Tracing substitutions in a minibinder against an HS6-type ribosomal protein

The surface that the binder covered was formed by a helix near the target's amino terminus and another near its carboxyl terminus. It mixed glycines and hydrophobic side chains with positively charged lysines. The target was the HS6-type ribosomal protein (S12/L30/L7a) from Oscillospiraceae, and the binder was a helical protein of 83 residues. All structures and binding outcomes here were computational estimates, and none was measured.

Target sequence: MSSNGKSGILSMSRKAGKIVMGMDMVKDACSLGNAKAVFTAADISEKSLKEVRYTCARYEVKLYALGMTMDEVALGLGKRVGVVAMTDAGFAKSCAKGLEEIVIDRNEFGI

Starting binder sequence: SGYPYAEYFSLEFFFDLVDIVLRRESARARRTRARVGAAVEKDPDSMERFLQAMEDYLVAGESASIDELLDRLDRIADEVRNA

This is the structural model for those sequences.
């Protein structure tokens, strides 16, 4: 798995308006039912990771590890972010290929 | 030669995008998809031209015409075949 293997789909999804970037926008998309999958950078803080895991558990959205640092994500998106959500099912499916799903136990969060 | 899987992942992404955009809903779209595949196989440098066409279509959003995209993809494929 290349460190920039998803830059193409990230860049294209941004140009197509099919991705939201950053924790606040991802949480909003999840709460509205617009997020088809959520993806995290490899180097987000433990606090941010817990926050996104909670959000995905609460709104029942699948979460994946990109295997890319925030700097590598910025190459594709033009913005340094630790979390993104695909809002199109096709882009979400393509981006998720080959990625590790971060499995979430809803009971960990009392949900 | 860089990453051992880099070309494989790039090609997979390319055809994923073709499938997302064309959706293979018509005989025309399926034929164009096959012509794109043959063109990229013959001349891998042509991939960038197909990517640009699909990007322009996606950026245009609601004003975009799938028939115009298919026309453009077919023209690129014809040029590659005839080169």

At the outset, the binder's first helix lay against target Gly8, Ile9, Met12, Gly90, Phe91, Ser94 and Lys97, while its third helix met target Met12, Lys15 and Ala16. Each candidate made one substitution in the current lead, initially this starting design, and was compared with it.

The first candidate carried E55I. Binder Glu55, in the third helix, had rested against target Met12 and Lys15 and formed a salt bridge with the lysine. Our calculations indicated that the substitution strongly disfavored complex formation, and it was dropped. No reliable bound arrangement emerged. Isoleucine offers a hydrophobic surface but no charge, so losing the partner for Lys15 was a likely cause.

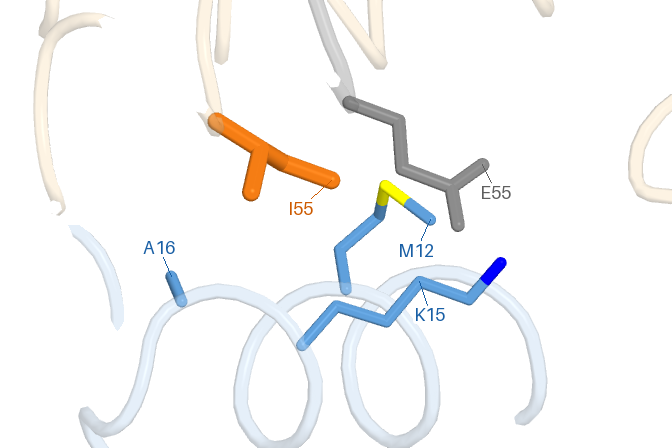
E55I beside target Met12, Lys15 and Ala16, with the old side chain in gray, the new one in orange and target residues in blue. The close-ups each come from a single predicted structure, whose polar contacts are dashed; the text counts only contacts that most of the models share.

The binder was next altered by F15A, at a first-helix phenylalanine that had no consistent contact with the target. Its predicted grip was tightened, and this candidate became the current lead. Ala15 made no consistent contact either, but the binder shifted on the target. Binder Tyr8 now met target Gly8, and binder Leu58 met target Phe91, while the hydrogen bond from binder Asp16 to target Ser94 and the contact of binder Leu17 with Phe91 disappeared. The benefit seemed indirect, perhaps because removing the ring let the binder settle differently.

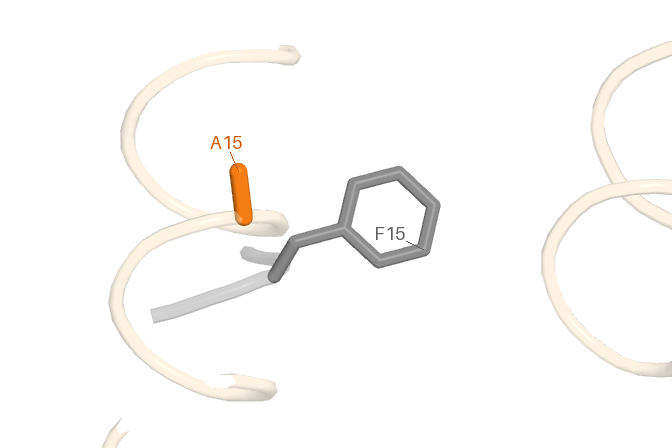
F15A on the binder, with no target residue near enough to be drawn.

With Ala15 in place, I20F changed a first-helix isoleucine that had nestled against target Gly90, Phe91 and Ser94. Due to this substitution, the modelled interaction was severely undermined, and the lead kept Ile20. The variant could not be placed on the target with confidence. A glycine lets a neighboring side chain approach the backbone closely, and such a snug fit may have left no room for a rigid ring.

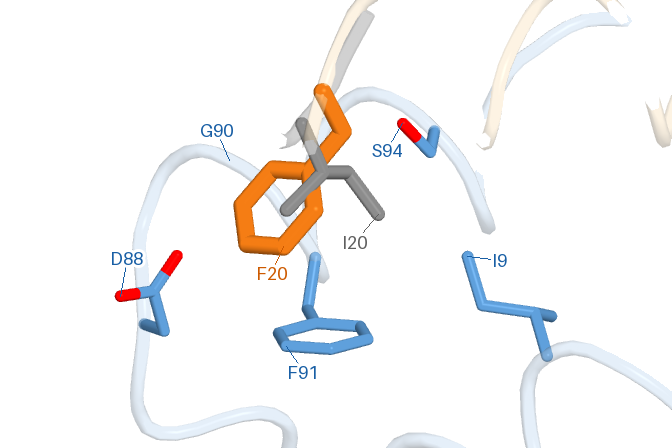
I20F among target Ile9, Asp88, Gly90, Phe91 and Ser94.

One helical turn earlier, D16L replaced a binder aspartate that had touched target Ile9 and Ser94 and paired with the charge of Lys97. Here the substitution sharply lowered predicted binding and was set aside. No dependable complex was found. Leucine is roughly similar in shape to aspartate, which suggested that the missing charge mattered more than any hydrophobic contact available near Ile9.

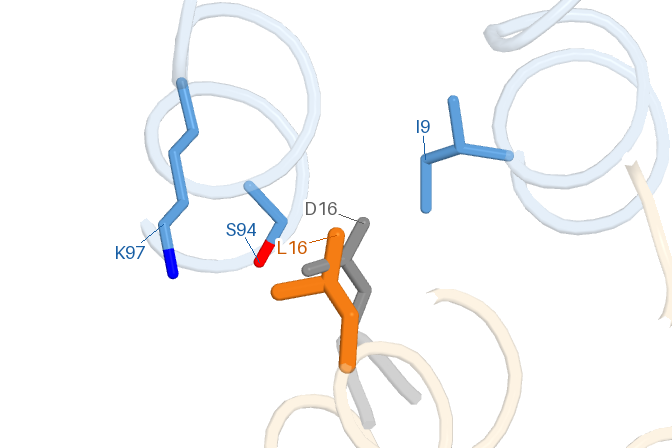
D16L near target Ile9, Ser94 and Lys97.

V18A shortened a valine in the binder's first helix that had made no lasting contact with the target. When it was applied, the association was expected to weaken, so Val18 stayed. The alanine also lay off the interface, and binder Asp16 even recovered its hydrogen bond to target Ser94. The contacts did not explain the decline, although valine may have supported the binder's own fold.

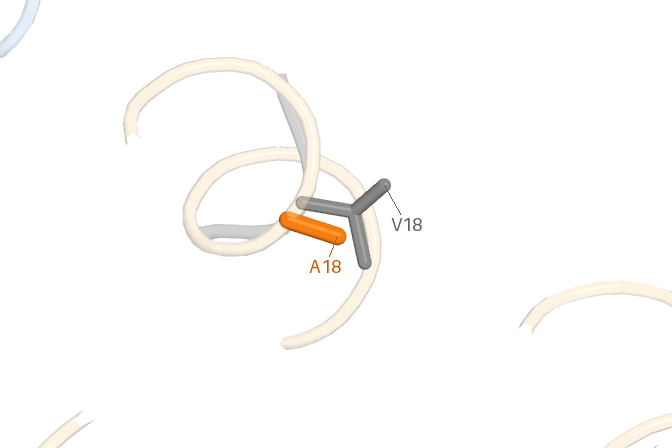
V18A on the binder, with no target residue within drawing range.

Y8L lay in the loop preceding the binder's first helix, where Tyr8 had leaned on target Ser7 and Gly8. The calculations indicated that it disfavored complex formation, and the tyrosine was retained. Leu8 kept no regular contact with the target. Tyrosine's longer, flatter side chain probably covered these small residues in a way that leucine could not.

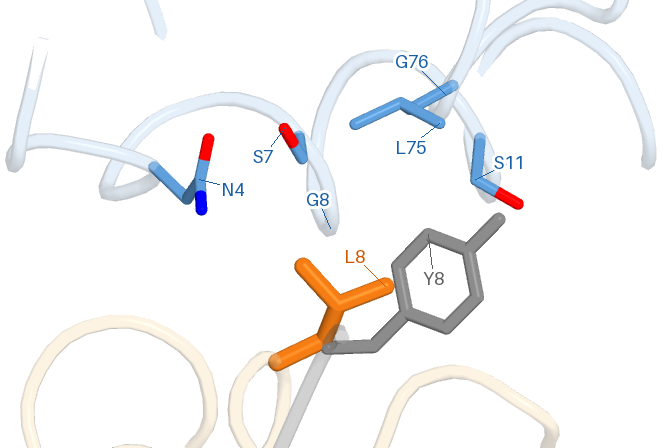
Y8L with target Asn4, Ser7, Gly8, Ser11, Leu75 and Gly76.

Another candidate altered the binder by E55H, exchanging the glutamate that lay against target Met12 and bridged to Lys15. The predicted grip was greatly loosened, and the lead was unchanged. The calculation gave no trustworthy placement for the variant. Histidine can form hydrogen bonds but is mostly uncharged at neutral pH, so polarity alone appeared insufficient opposite the lysine.

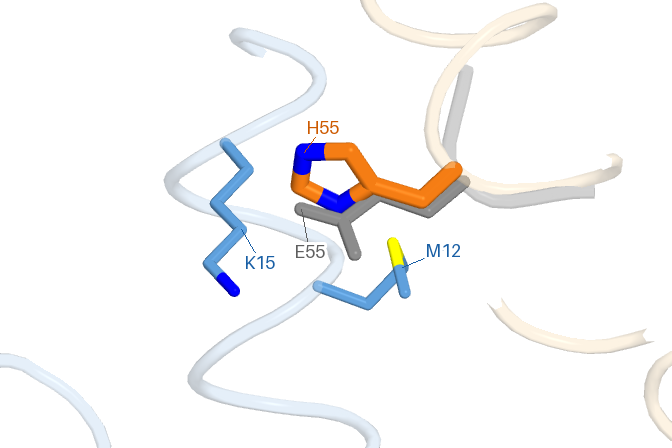
E55H laid onto the earlier design's pose, beside target Met12 and Lys15.

I20M revisited the binder isoleucine seated on target Gly90, Phe91 and Ser94. Owing to the substitution, the computed interaction was badly undermined, and it was not kept. Again the binding geometry was unresolved. Methionine is flexible where phenylalanine is stiff, yet both reach farther than isoleucine, suggesting that this site preferred a compact, branched shape.

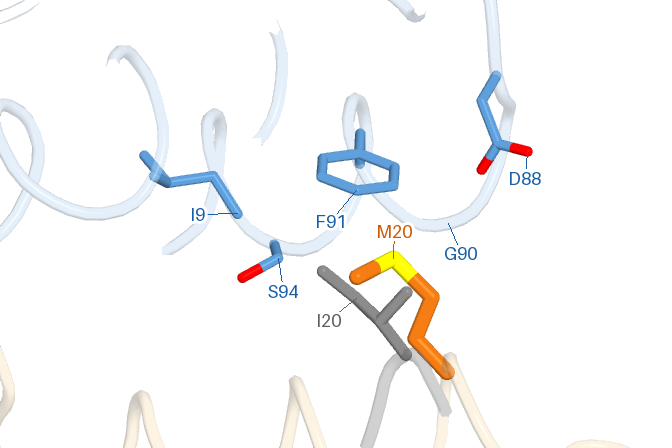
I20M among target Ile9, Asp88, Gly90, Phe91 and Ser94.

E55Y put a tyrosine in place of the binder glutamate that touched target Met12 and paired with Lys15. Here predicted binding fell steeply, and Glu55 remained. No convincing docked structure resulted. An aromatic ring can interact favorably with a lysine, but it apparently could not stand in for the salt bridge.

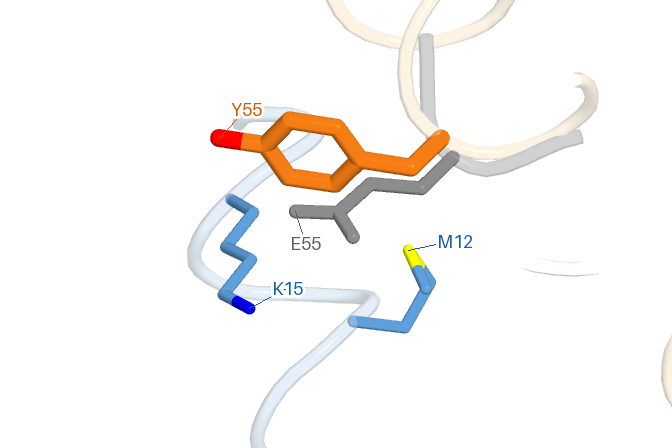
E55Y superimposed on the earlier design's pose, next to target Met12 and Lys15.

F13M changed a phenylalanine in the binder's first helix that had pressed against target Gly8 and Ile9. With it applied, the association was predicted to strengthen, and the current lead now carried F15A and F13M. Met13 kept the same partners while the binder shifted again. Binder Tyr8 traded target Gly8 for Asn4, binder Phe9 came onto target Gly8 and Met12, and binder Leu58 left target Phe91. A slimmer, more pliable side chain may have allowed the neighboring loop to sit more favorably.

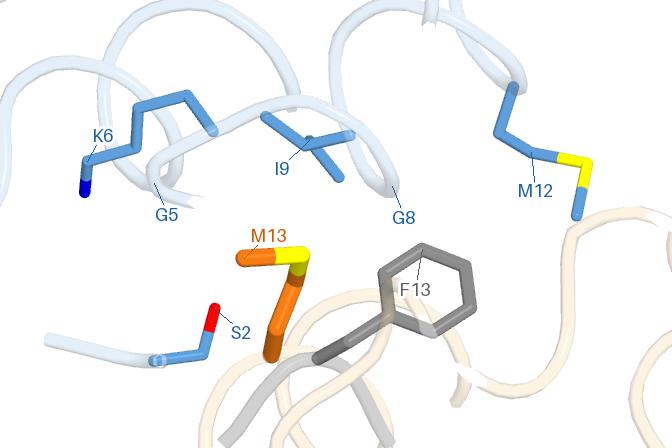
F13M with target Ser2, Gly5, Lys6, Gly8, Ile9 and Met12.

E55Y was then made in this new lead, where binder Glu55 still touched target Met12 and bridged to Lys15. Our calculations indicated that it disfavored complex formation, though less drastically than before, and it was discarded. This time Tyr55 lay against both target residues, without the salt bridge. The Met13 background may have held the complex together better, while the remaining penalty again pointed to the lost charge.

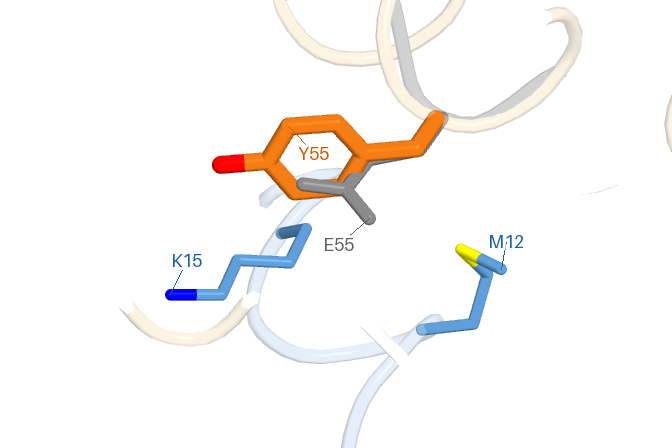
E55Y in the Met13 binder, beside target Met12 and Lys15.

The binder was also altered by E55R, reversing the charge of the residue that contacted target Met12 and Lys15. Its modelled grip was loosened drastically, and the lead stood. No credible bound position was obtained. Arginine removed the attraction to Lys15 and probably added repulsion.

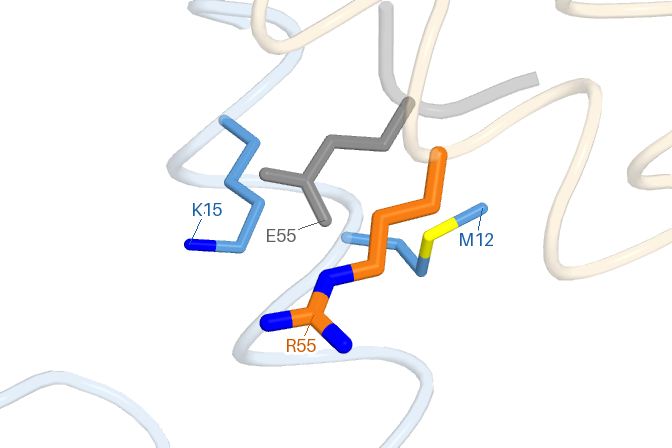
E55R facing target Met12 and Lys15.

E7Y replaced a glutamate in the binder's amino-terminal loop whose backbone had hydrogen-bonded to target Asn4. The predicted interaction was essentially undisturbed, so the lead kept Glu7. Tyr7 made a hydrogen bond to target Ser3 instead. One polar contact seemed to have been exchanged for another of similar value.

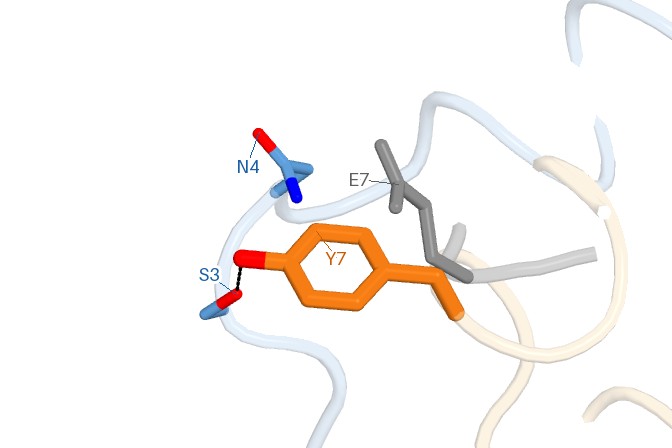
E7Y near target Ser3 and Asn4.

L58K changed a leucine in the binder's third helix that had covered target Met12 and Ala16. Here computed binding was lowered greatly, and Leu58 was retained. The variant had no well-defined position on the target. Placing a charge against nonpolar residues is costly because it must shed water, and nearby target Lys18 may have repelled it too.

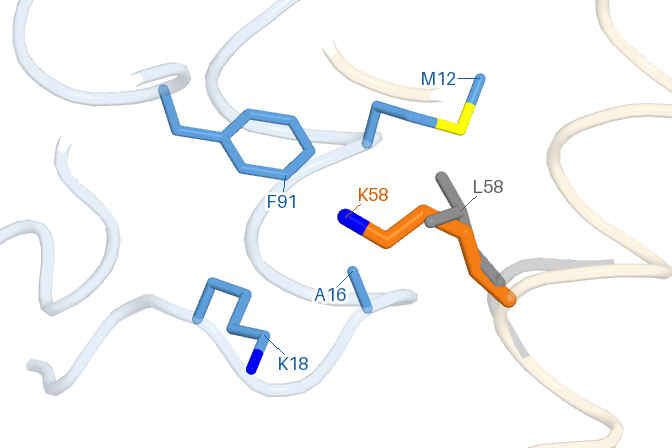
L58K laid onto the earlier design's pose, with target Met12, Ala16, Lys18 and Phe91.

S10D lay just before the binder's first helix, where Ser10 had only grazed target Ser2. When it was applied, the association was expected to strengthen, and it joined F15A and F13M in the current lead. Asp10 rested against target Met1 and Ser2 and hydrogen-bonded to their backbone, while binder Tyr3 gained contact with target Met12. A carboxylate readily accepts hydrogen bonds from backbone NH groups, so it plausibly anchored the start of the target chain.

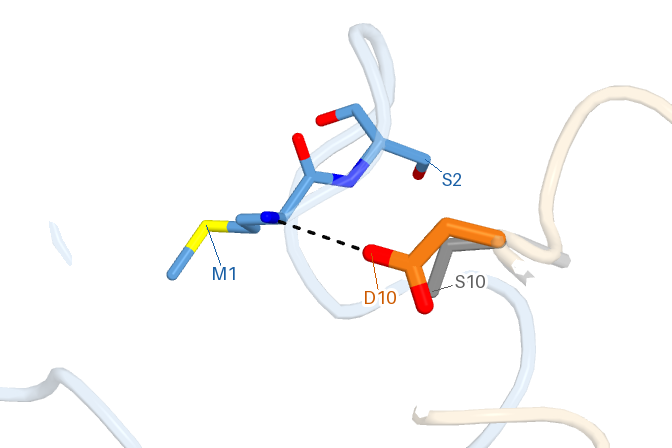
S10D beside target Met1 and Ser2.

In this lead, E55K replaced the binder glutamate that still lay against target Met12 and paired with Lys15. The calculations indicated that it heavily disfavored complex formation, and it was not adopted. No reliable complex was modelled. As with arginine, a positive charge facing Lys15 probably turned attraction into repulsion.

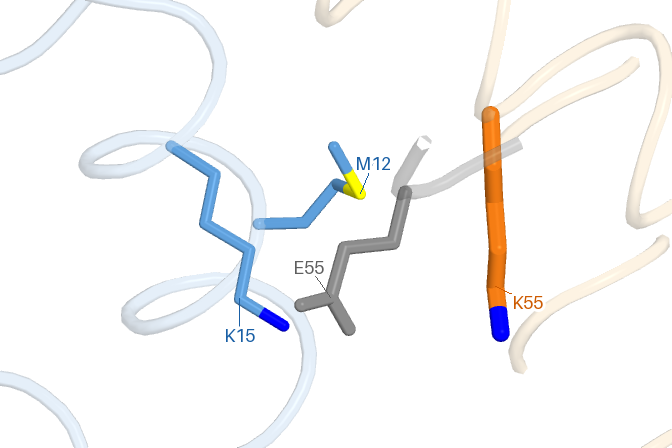
E55K facing target Met12 and Lys15.

The best design overall combined F15A, F13M and S10D. It was predicted to bind far better than the starting design, and its interface was modelled with confidence. In that model, binder Asp16 again hydrogen-bonded to target Ser94, binder Leu17 touched target Met12 and Phe91, and binder Arg23 formed a salt bridge with target Asp88.

Final binder sequence: SGYPYAEYFDLEMFADLVDIVLRRESARARRTRARVGAAVEKDPDSMERFLQAMEDYLVAGESASIDELLDRLDRIADEVRNA

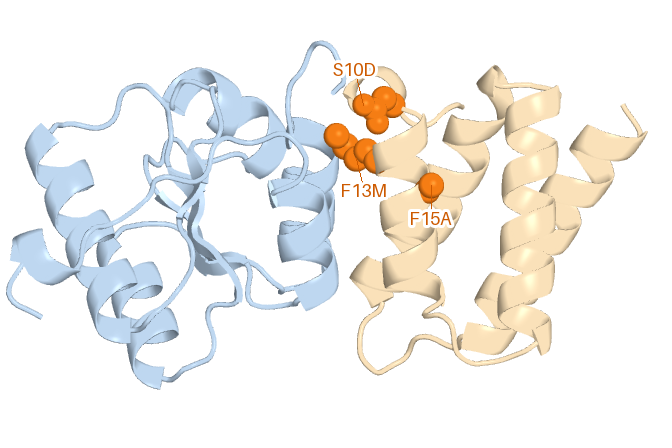
The whole final complex, with the target in pale blue, the binder in pale orange and the side chains that differ from the start as orange spheres.

For this target, the predictions favored a hydrophobic center flanked by acidic side chains. Binder Glu55 suited target Lys15, and binder Asp16, accompanied by Glu12, suited target Lys97. Between them, the preferred binder residues were compact Ile20 on target Gly90 and Phe91, nonpolar Leu58 on Met12 and Ala16, and flexible Met13 on Gly8 and Ile9. Binder Leu17 and Val59 added packing but were never varied. At the target's amino terminus, the models favored aromatic Tyr8 and a backbone-binding Asp10 on the binder. Away from the interface, they preferred alanine at binder position 15 and valine at 18. They argued against neutral or positive residues at binder position 55, leucine at 8 or 16, longer side chains at 20, and lysine at 58.